Interviewer: This site on a Pseudomonadaceae GNAT-family acetyltransferase mixes greasy patches with positive charges and polar loops, and a binder must compensate for the water it displaces from them.

The target is: MPADIHQLTPLLYPLANRFYRQHQRGTKVGRQHLVWVGKKHDLIVSALCLTPISHGHWLTSLLVAPSHRRLGLAAMLLKHIRHEYAGPIWLFCAPELRPLYEQTGYRVASELPESLQDKLLRYRRHKTLIALINSPPV

The starting 64-residue minibinder is: QSEEEEIFESILEYFLKNGPSWLFFNFDLSDEQLEELEEEEKKNPKSKKEIEKEVRDFIKDFFK

This is the structural model for those sequences.
Amino acid sequence: MPADIHQLTPLLYPLANRFYRQHQRGTKVGRQHLVWVGKKHDLIVSALCLTPISHGHWLTSLLVAPSHRRLGLAAMLLKHIRHEYAGPIWLFCAPELRPLYEQTGYRVASELPESLQDKLLRYRRHKTLIALINSPPV
Amino acid sequence: QSEEEEIFESILEYFLKNGPSWLFFNFDLSDEQLEELEEEEKKNPKSKKEIEKEVRDFIKDFFK
């Protein structure tokens, strides 16, 4: 049975934070985030966050529950949210992960909004990263 | 098939050299939070087998 994908209301953000905490991620969702989840049997099994920025959204904190790995749940969330928003969706990842995100419609971003460019430069002080973009359908 | 295995080997080699934190690097953290995460990884390093499992599982989340 495929996971049921929907956006959480902010009233339910404690459930997302519980999910992230259970899997020992550093994510804490707040008012700046739009949170999308996949559920099975009323339990969150996958999640990601979107932050509105410029004319699009910045995607962070993609996580699949260890108990539900290997079911394509990351791809399902990524493909679902592409159809929910009119603008581009950006993310950062290690260069070696590029082929995985390309499976869901991402490509190397040639330009970034200034605030994302600043974030990328800050993160690059720690690790090698690239920026990817998923453009809206024409 | 062989494309998926080539992707796996490339990613695995990278994470074995650079640590598994790269597998999850699409998070919104401050510099201080990133430093804390890196320090935790040094104190509690994952085994090669654990890294292999995580990479293979991560790849399968993008394929059926």

How do they meet?

Designer: Every structure and outcome here is computed, not measured in an assay. The binder's first and fourth helices cover the target's Leu97 and Leu100, while the loop after its second helix runs past the target's Ser61 and Tyr123. Each mutant is made from, and compared with, the best design so far.

Interviewer: What does Phe25→Leu do in that binder loop?

Designer: It is predicted to be neutral and is not kept. Phenylalanine grazes the target's Phe92, whereas leucine rests on its Leu129, apparently an even hydrophobic trade.

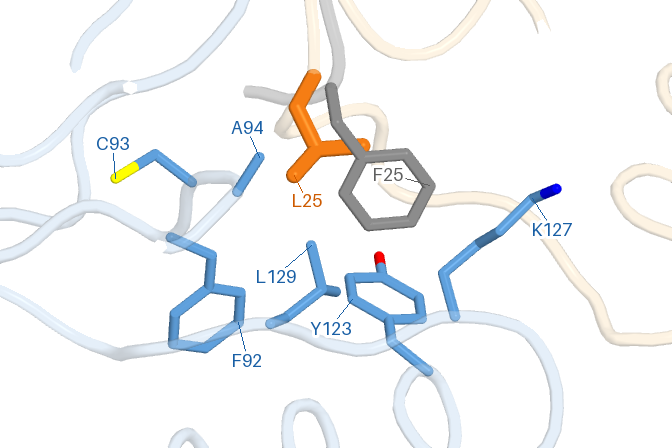
Phe25→Leu is shown with the old side chain gray, the new one orange, and target residues including Phe92 and Leu129 blue. In every panel, a dashed line is a polar contact in that particular model; a bond that most other predictions lack is treated as absent in the text.

Interviewer: And Phe58→Ile in the fourth helix, with Phe63→Leu in the tail?

Designer: The pair is predicted to be harmless, but isn't adopted. Packing loosens between position 58 and target Leu97 and Leu100, and between position 63 and target Gln103, so these spots seem to tolerate smaller hydrophobic groups.

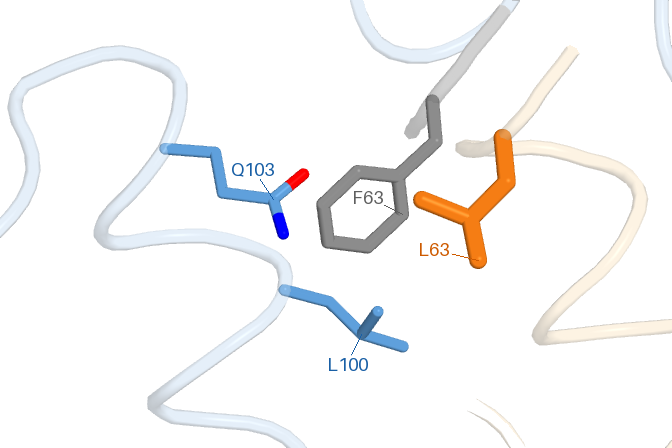
Phe63→Leu appears beside target Leu100 and Gln103.

Interviewer: What about Phe27→Gln in the loop, with Lys64→Pro at the terminus?

Designer: This mutant is a better predicted binder, and both swaps stay. Phe27 hardly engages, but glutamine hydrogen-bonds to the target's Thr27 and Arg25 backbone, while its own backbone bonds to target Tyr123. An amide plausibly suits this polar stretch. Position 64 only brushes the target either way, though its contribution isn't isolated.

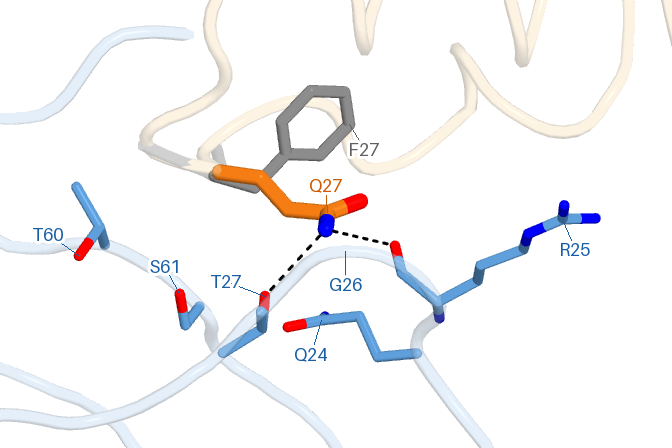
Phe27→Gln is shown with target Gln24, Arg25, Gly26 and Thr27.

Interviewer: And Lys60→Asp in the fourth helix?

Designer: It is predicted to stabilize the complex and is kept. Lysine lies against the target's Arg70, positive beside positive. Aspartate forms a salt bridge with that arginine and also contacts target Arg69, so charge complementarity is the likely reason.

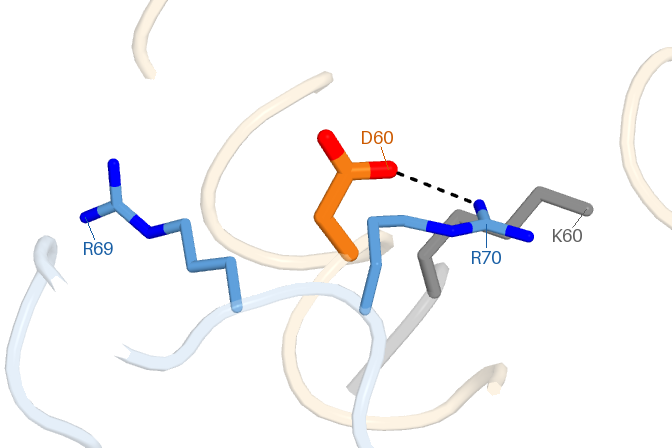
Lys60→Asp appears beside target Arg69 and Arg70.

Interviewer: How about Phe25→Met, with Leu34→Ile in the third helix?

Designer: Together they are expected to help, and both carry forward. Phe25 by now lies against target Tyr123, Lys127 and Leu129, whereas methionine finds no consistent partner in this model. Isoleucine retains leucine's contacts with target Tyr123 and His126. Binder Gln27 and Gln33 gain hydrogen bonds, but the swapped residues' own contacts don't explain the gain.

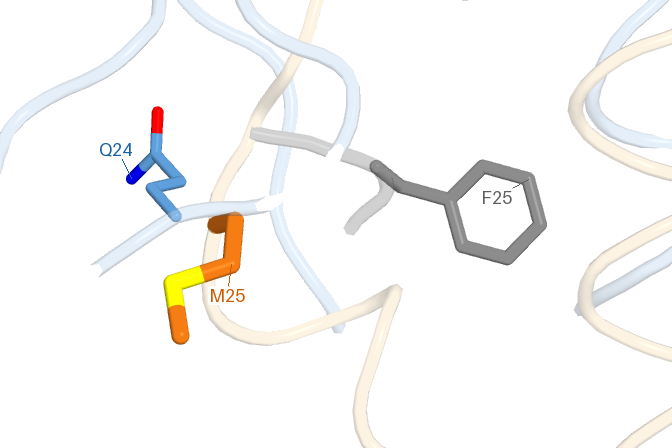
Phe25→Met is shown near target Gln24, with the old binder laid onto the new pose.

Interviewer: What of Pro20→Val and Trp22→Glu in the second helix, plus Asp61→Met in the fourth?

Designer: The combination is predicted to be beneficial, and all three stay. Position 20 remains off the interface. Glu22 reaches target Ala94 and Leu129 as well as Lys127, tryptophan's partner. Met61 gives up a salt bridge to target Arg69 but adds the target's Leu63 to its contact with Val64. That nonpolar patch may suit methionine, though no single swap can take the credit.

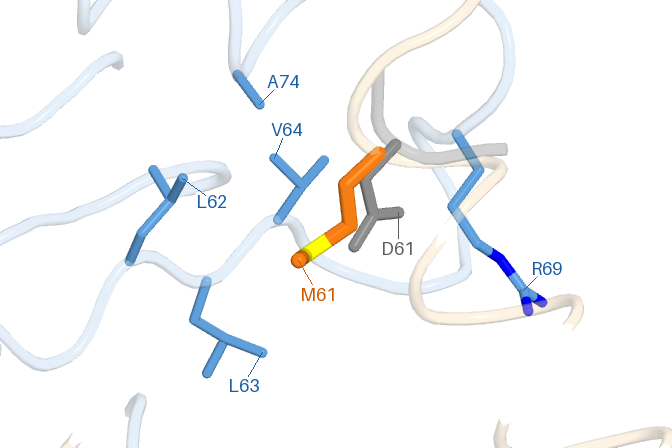
Asp61→Met appears among target Leu63, Val64, Arg69 and Ala74.

Interviewer: And Met61→Trp with Phe63→Arg?

Designer: That mutant is a poorer predicted binder and is dropped. Tryptophan keeps methionine's contacts and adds target Leu62. Arg63 gains backbone hydrogen bonds but leaves target Leu100 for a spot beside target Arg70. Charge repulsion, lost packing or tryptophan's bulk could be responsible.

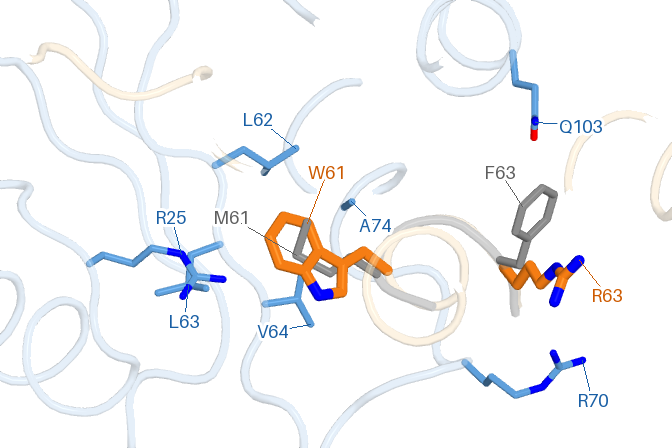
Met61→Trp and Phe63→Arg are shown with target Leu62, Leu63, Val64 and Arg70.

Interviewer: What happens with Leu29→Pro in the loop?

Designer: It is expected to hurt, so leucine stays. Leucine's backbone hydrogen-bonds to target Arg122 and Tyr123, while proline merely rests against that tyrosine. Its ring restricts the backbone and removes the amide hydrogen, which probably disturbs the bonding geometry.

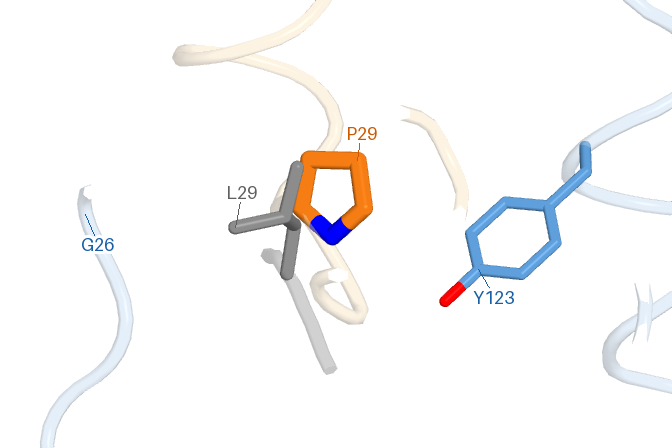
Leu29→Pro appears near target Gly26 and Tyr123.

Interviewer: And Glu38→Phe in the third helix?

Designer: It is predicted to be neutral and is left behind. A hydrogen bond to target His126 disappears, while the ring lies against the target's His126 and Lys127, perhaps compensating.

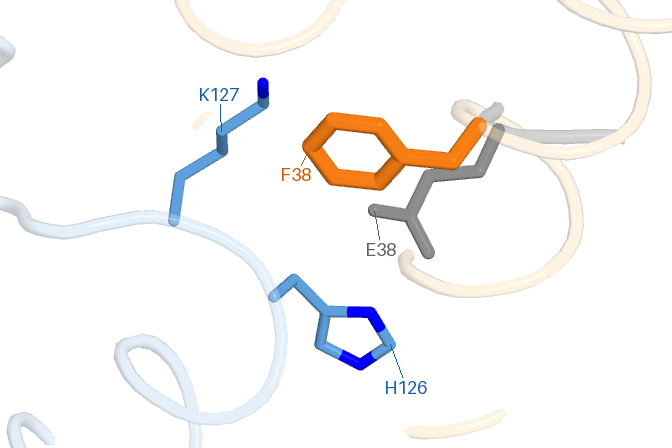
Glu38→Phe is shown beside target His126 and Lys127.

Interviewer: What about Glu54→Pro in the fourth helix?

Designer: It is predicted to be helpful and joins the best design so far. Neither residue has a lasting target contact, so there is no direct explanation. Elsewhere, binder Tyr14 gains a hydrogen bond to target Thr128, and binder Gln27 to target Gln24, possibly through a shift in pose.

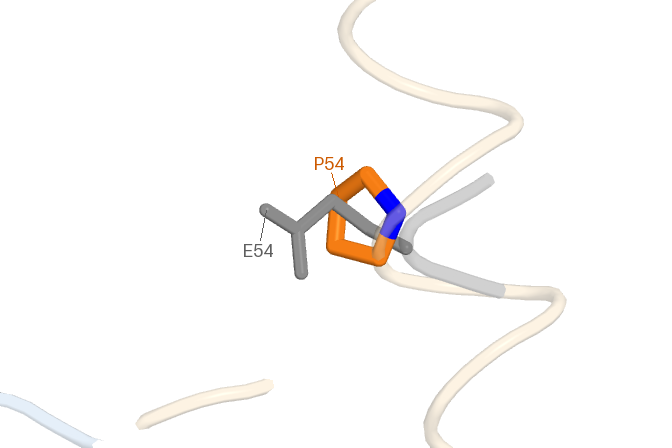
Glu54→Pro is shown with no target residue close enough to draw.

Interviewer: How do Leu23→Ala in the second helix, Met25→Asp and Gln27→Met fare?

Designer: They are predicted to destabilize the complex greatly and are discarded. Ala23 loses a glancing contact with target Leu97. Met25 has settled against target Tyr123, Lys127 and Leu129, and aspartate exchanges that packing for a backbone bond to target Ser61. Met27 loses glutamine's hydrogen-bond network. Mismatched polarity at both loop positions is a plausible cause.

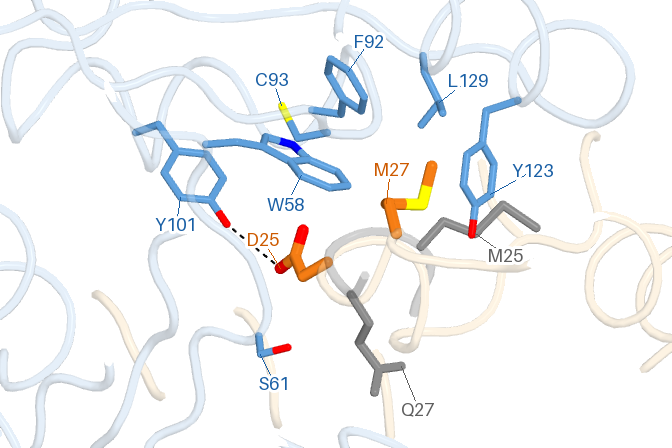
Gln27→Met and Met25→Asp appear with target Trp58, Ser61, Tyr123 and Leu129.

Interviewer: And Gly19→Tyr, between the first two helices, with Asn26→Val in the loop?

Designer: This is a far poorer predicted binder, so neither stays. Glycine skims target Lys127, while tyrosine finds no partner. Valine preserves the backbone bond to target Ser61 and adds packing against target Phe92, Tyr123 and Leu129. Those contacts don't explain the drop, but the turn may need glycine's flexibility.

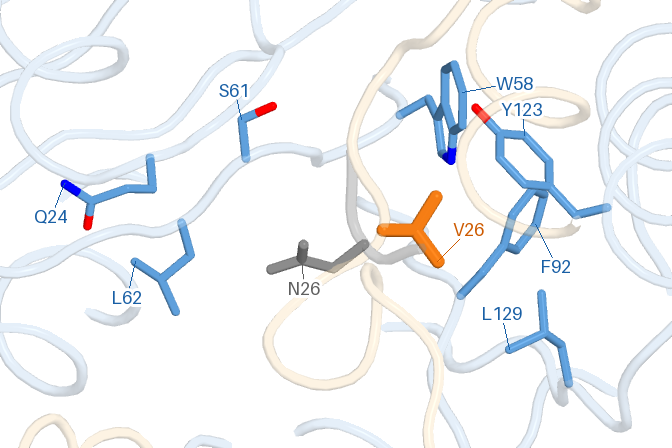
Asn26→Val is shown among target Ser61, Phe92, Tyr123 and Leu129.

Interviewer: What of Phe15→Trp in the first helix and Glu35→Asp in the third?

Designer: The pair is predicted to be strongly deleterious and is dropped. Phe15 sits on target Ala94 and Leu97, and tryptophan loses that seat, perhaps because it is too large. Position 35 only grazes target His126 either way, although aspartate could also weaken its helix.

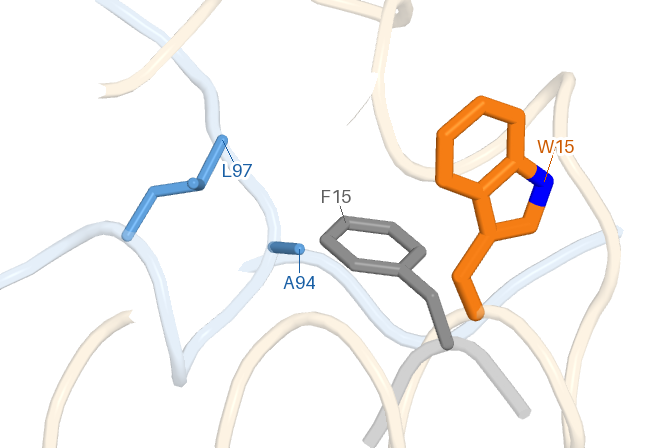
Phe15→Trp appears near target Ala94 and Leu97.

Interviewer: And Met25→Tyr?

Designer: It is expected to make little difference, so methionine remains. Both lie against target Tyr123, Lys127 and Leu129, suggesting that this surface accepts a ring or a flexible nonpolar chain.

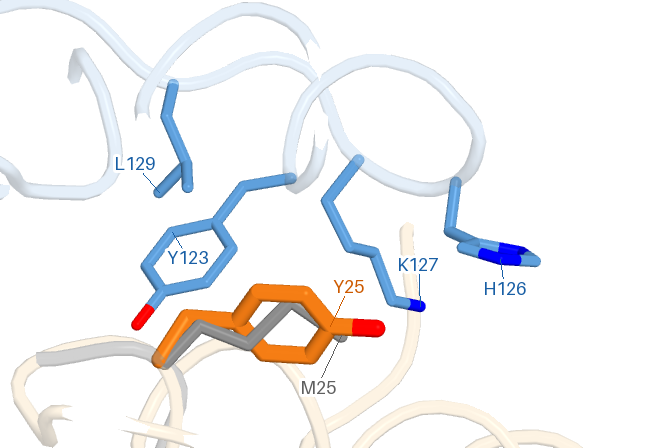
Met25→Tyr is shown with target Tyr123, His126, Lys127 and Leu129.

Interviewer: How about Ser10→Arg in the first helix, together with Leu29→Pro?

Designer: They are predicted to be very harmful, and neither is kept. Arginine loses serine's hydrogen bond to target Glu96 and forms no salt bridge, despite the opposite charge. Proline again forfeits the backbone bonds to target Arg122 and Tyr123. It is unfavorable alone, so it probably accounts for part of the loss.

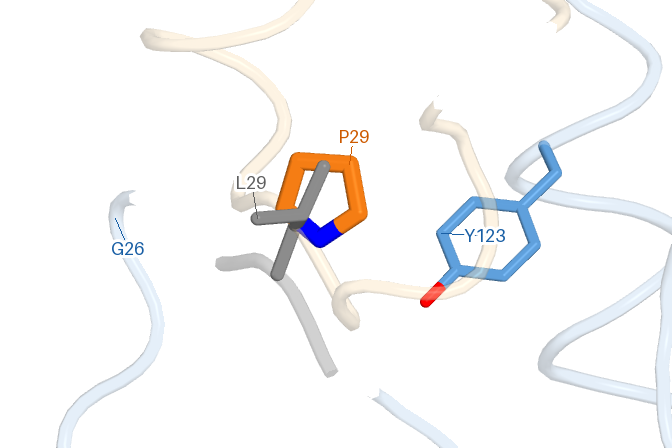
Leu29→Pro is shown beside target Gly26 and Tyr123.

Interviewer: And Asp28→Gln in the loop?

Designer: It is expected to hurt a great deal, so aspartate stays. Aspartate hydrogen-bonds to target His33 and nestles against target Trp58 and Thr60, while glutamine keeps only the tryptophan contact. The site seems to prefer a short, negative side chain to a longer, neutral one.

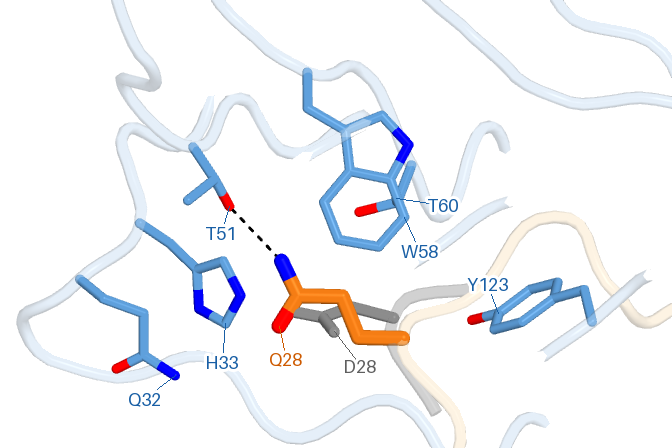
Asp28→Gln appears among target His33, Trp58 and Thr60.

Interviewer: Which design comes out best overall?

Designer: The one carrying Pro20→Val, Trp22→Glu, Phe25→Met, Phe27→Gln, Leu34→Ile, Glu54→Pro, Lys60→Asp, Asp61→Met and Lys64→Pro. It is a far better predicted binder than the start, with a confidently modelled interface.

Its sequence is: QSEEEEIFESILEYFLKNGVSELFMNQDLSDEQIEELEEEEKKNPKSKKEIEKPVRDFIDMFFP

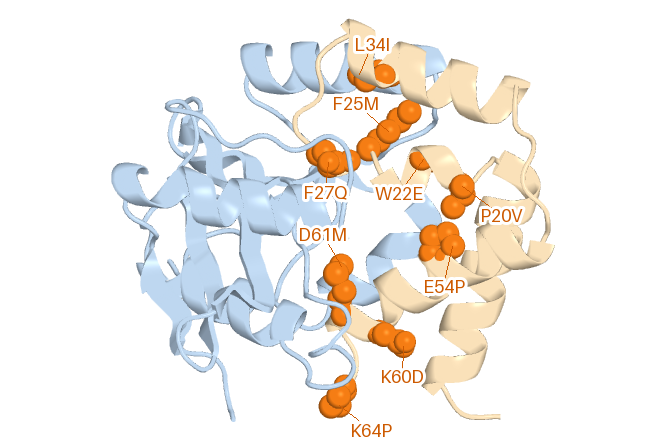
The whole final complex shows the target pale blue, the binder pale orange, and side chains that differ from the start as orange spheres.

Interviewer: So what does this target want from a binder?

Designer: The predictions favor a hydrogen-bonding loop: binder Gln27 along the target's Gln24 to Thr27 stretch, Asp28 at target His33, and backbone bonds from Asn26 and Leu29. Binder position 25 accepts several sizeable, largely nonpolar side chains.

They also favor hydrophobic cover from binder Ile11, Phe15, Phe58 and Phe62 around target Leu97 and Leu100, with Met61 on target Leu63 and Val64. Near the target's Arg69 and Arg70, negative charge is preferred, most clearly at binder position 60. Proline is favored at 54, away from the interface.

The swaps to avoid are proline at 29 and glutamine at 28. On the weaker evidence of combined swaps, the predictions also discourage aspartate at 25, methionine at 27, valine at 26, arginine at 10 or 63, and extra bulk at 15, 19 or 61.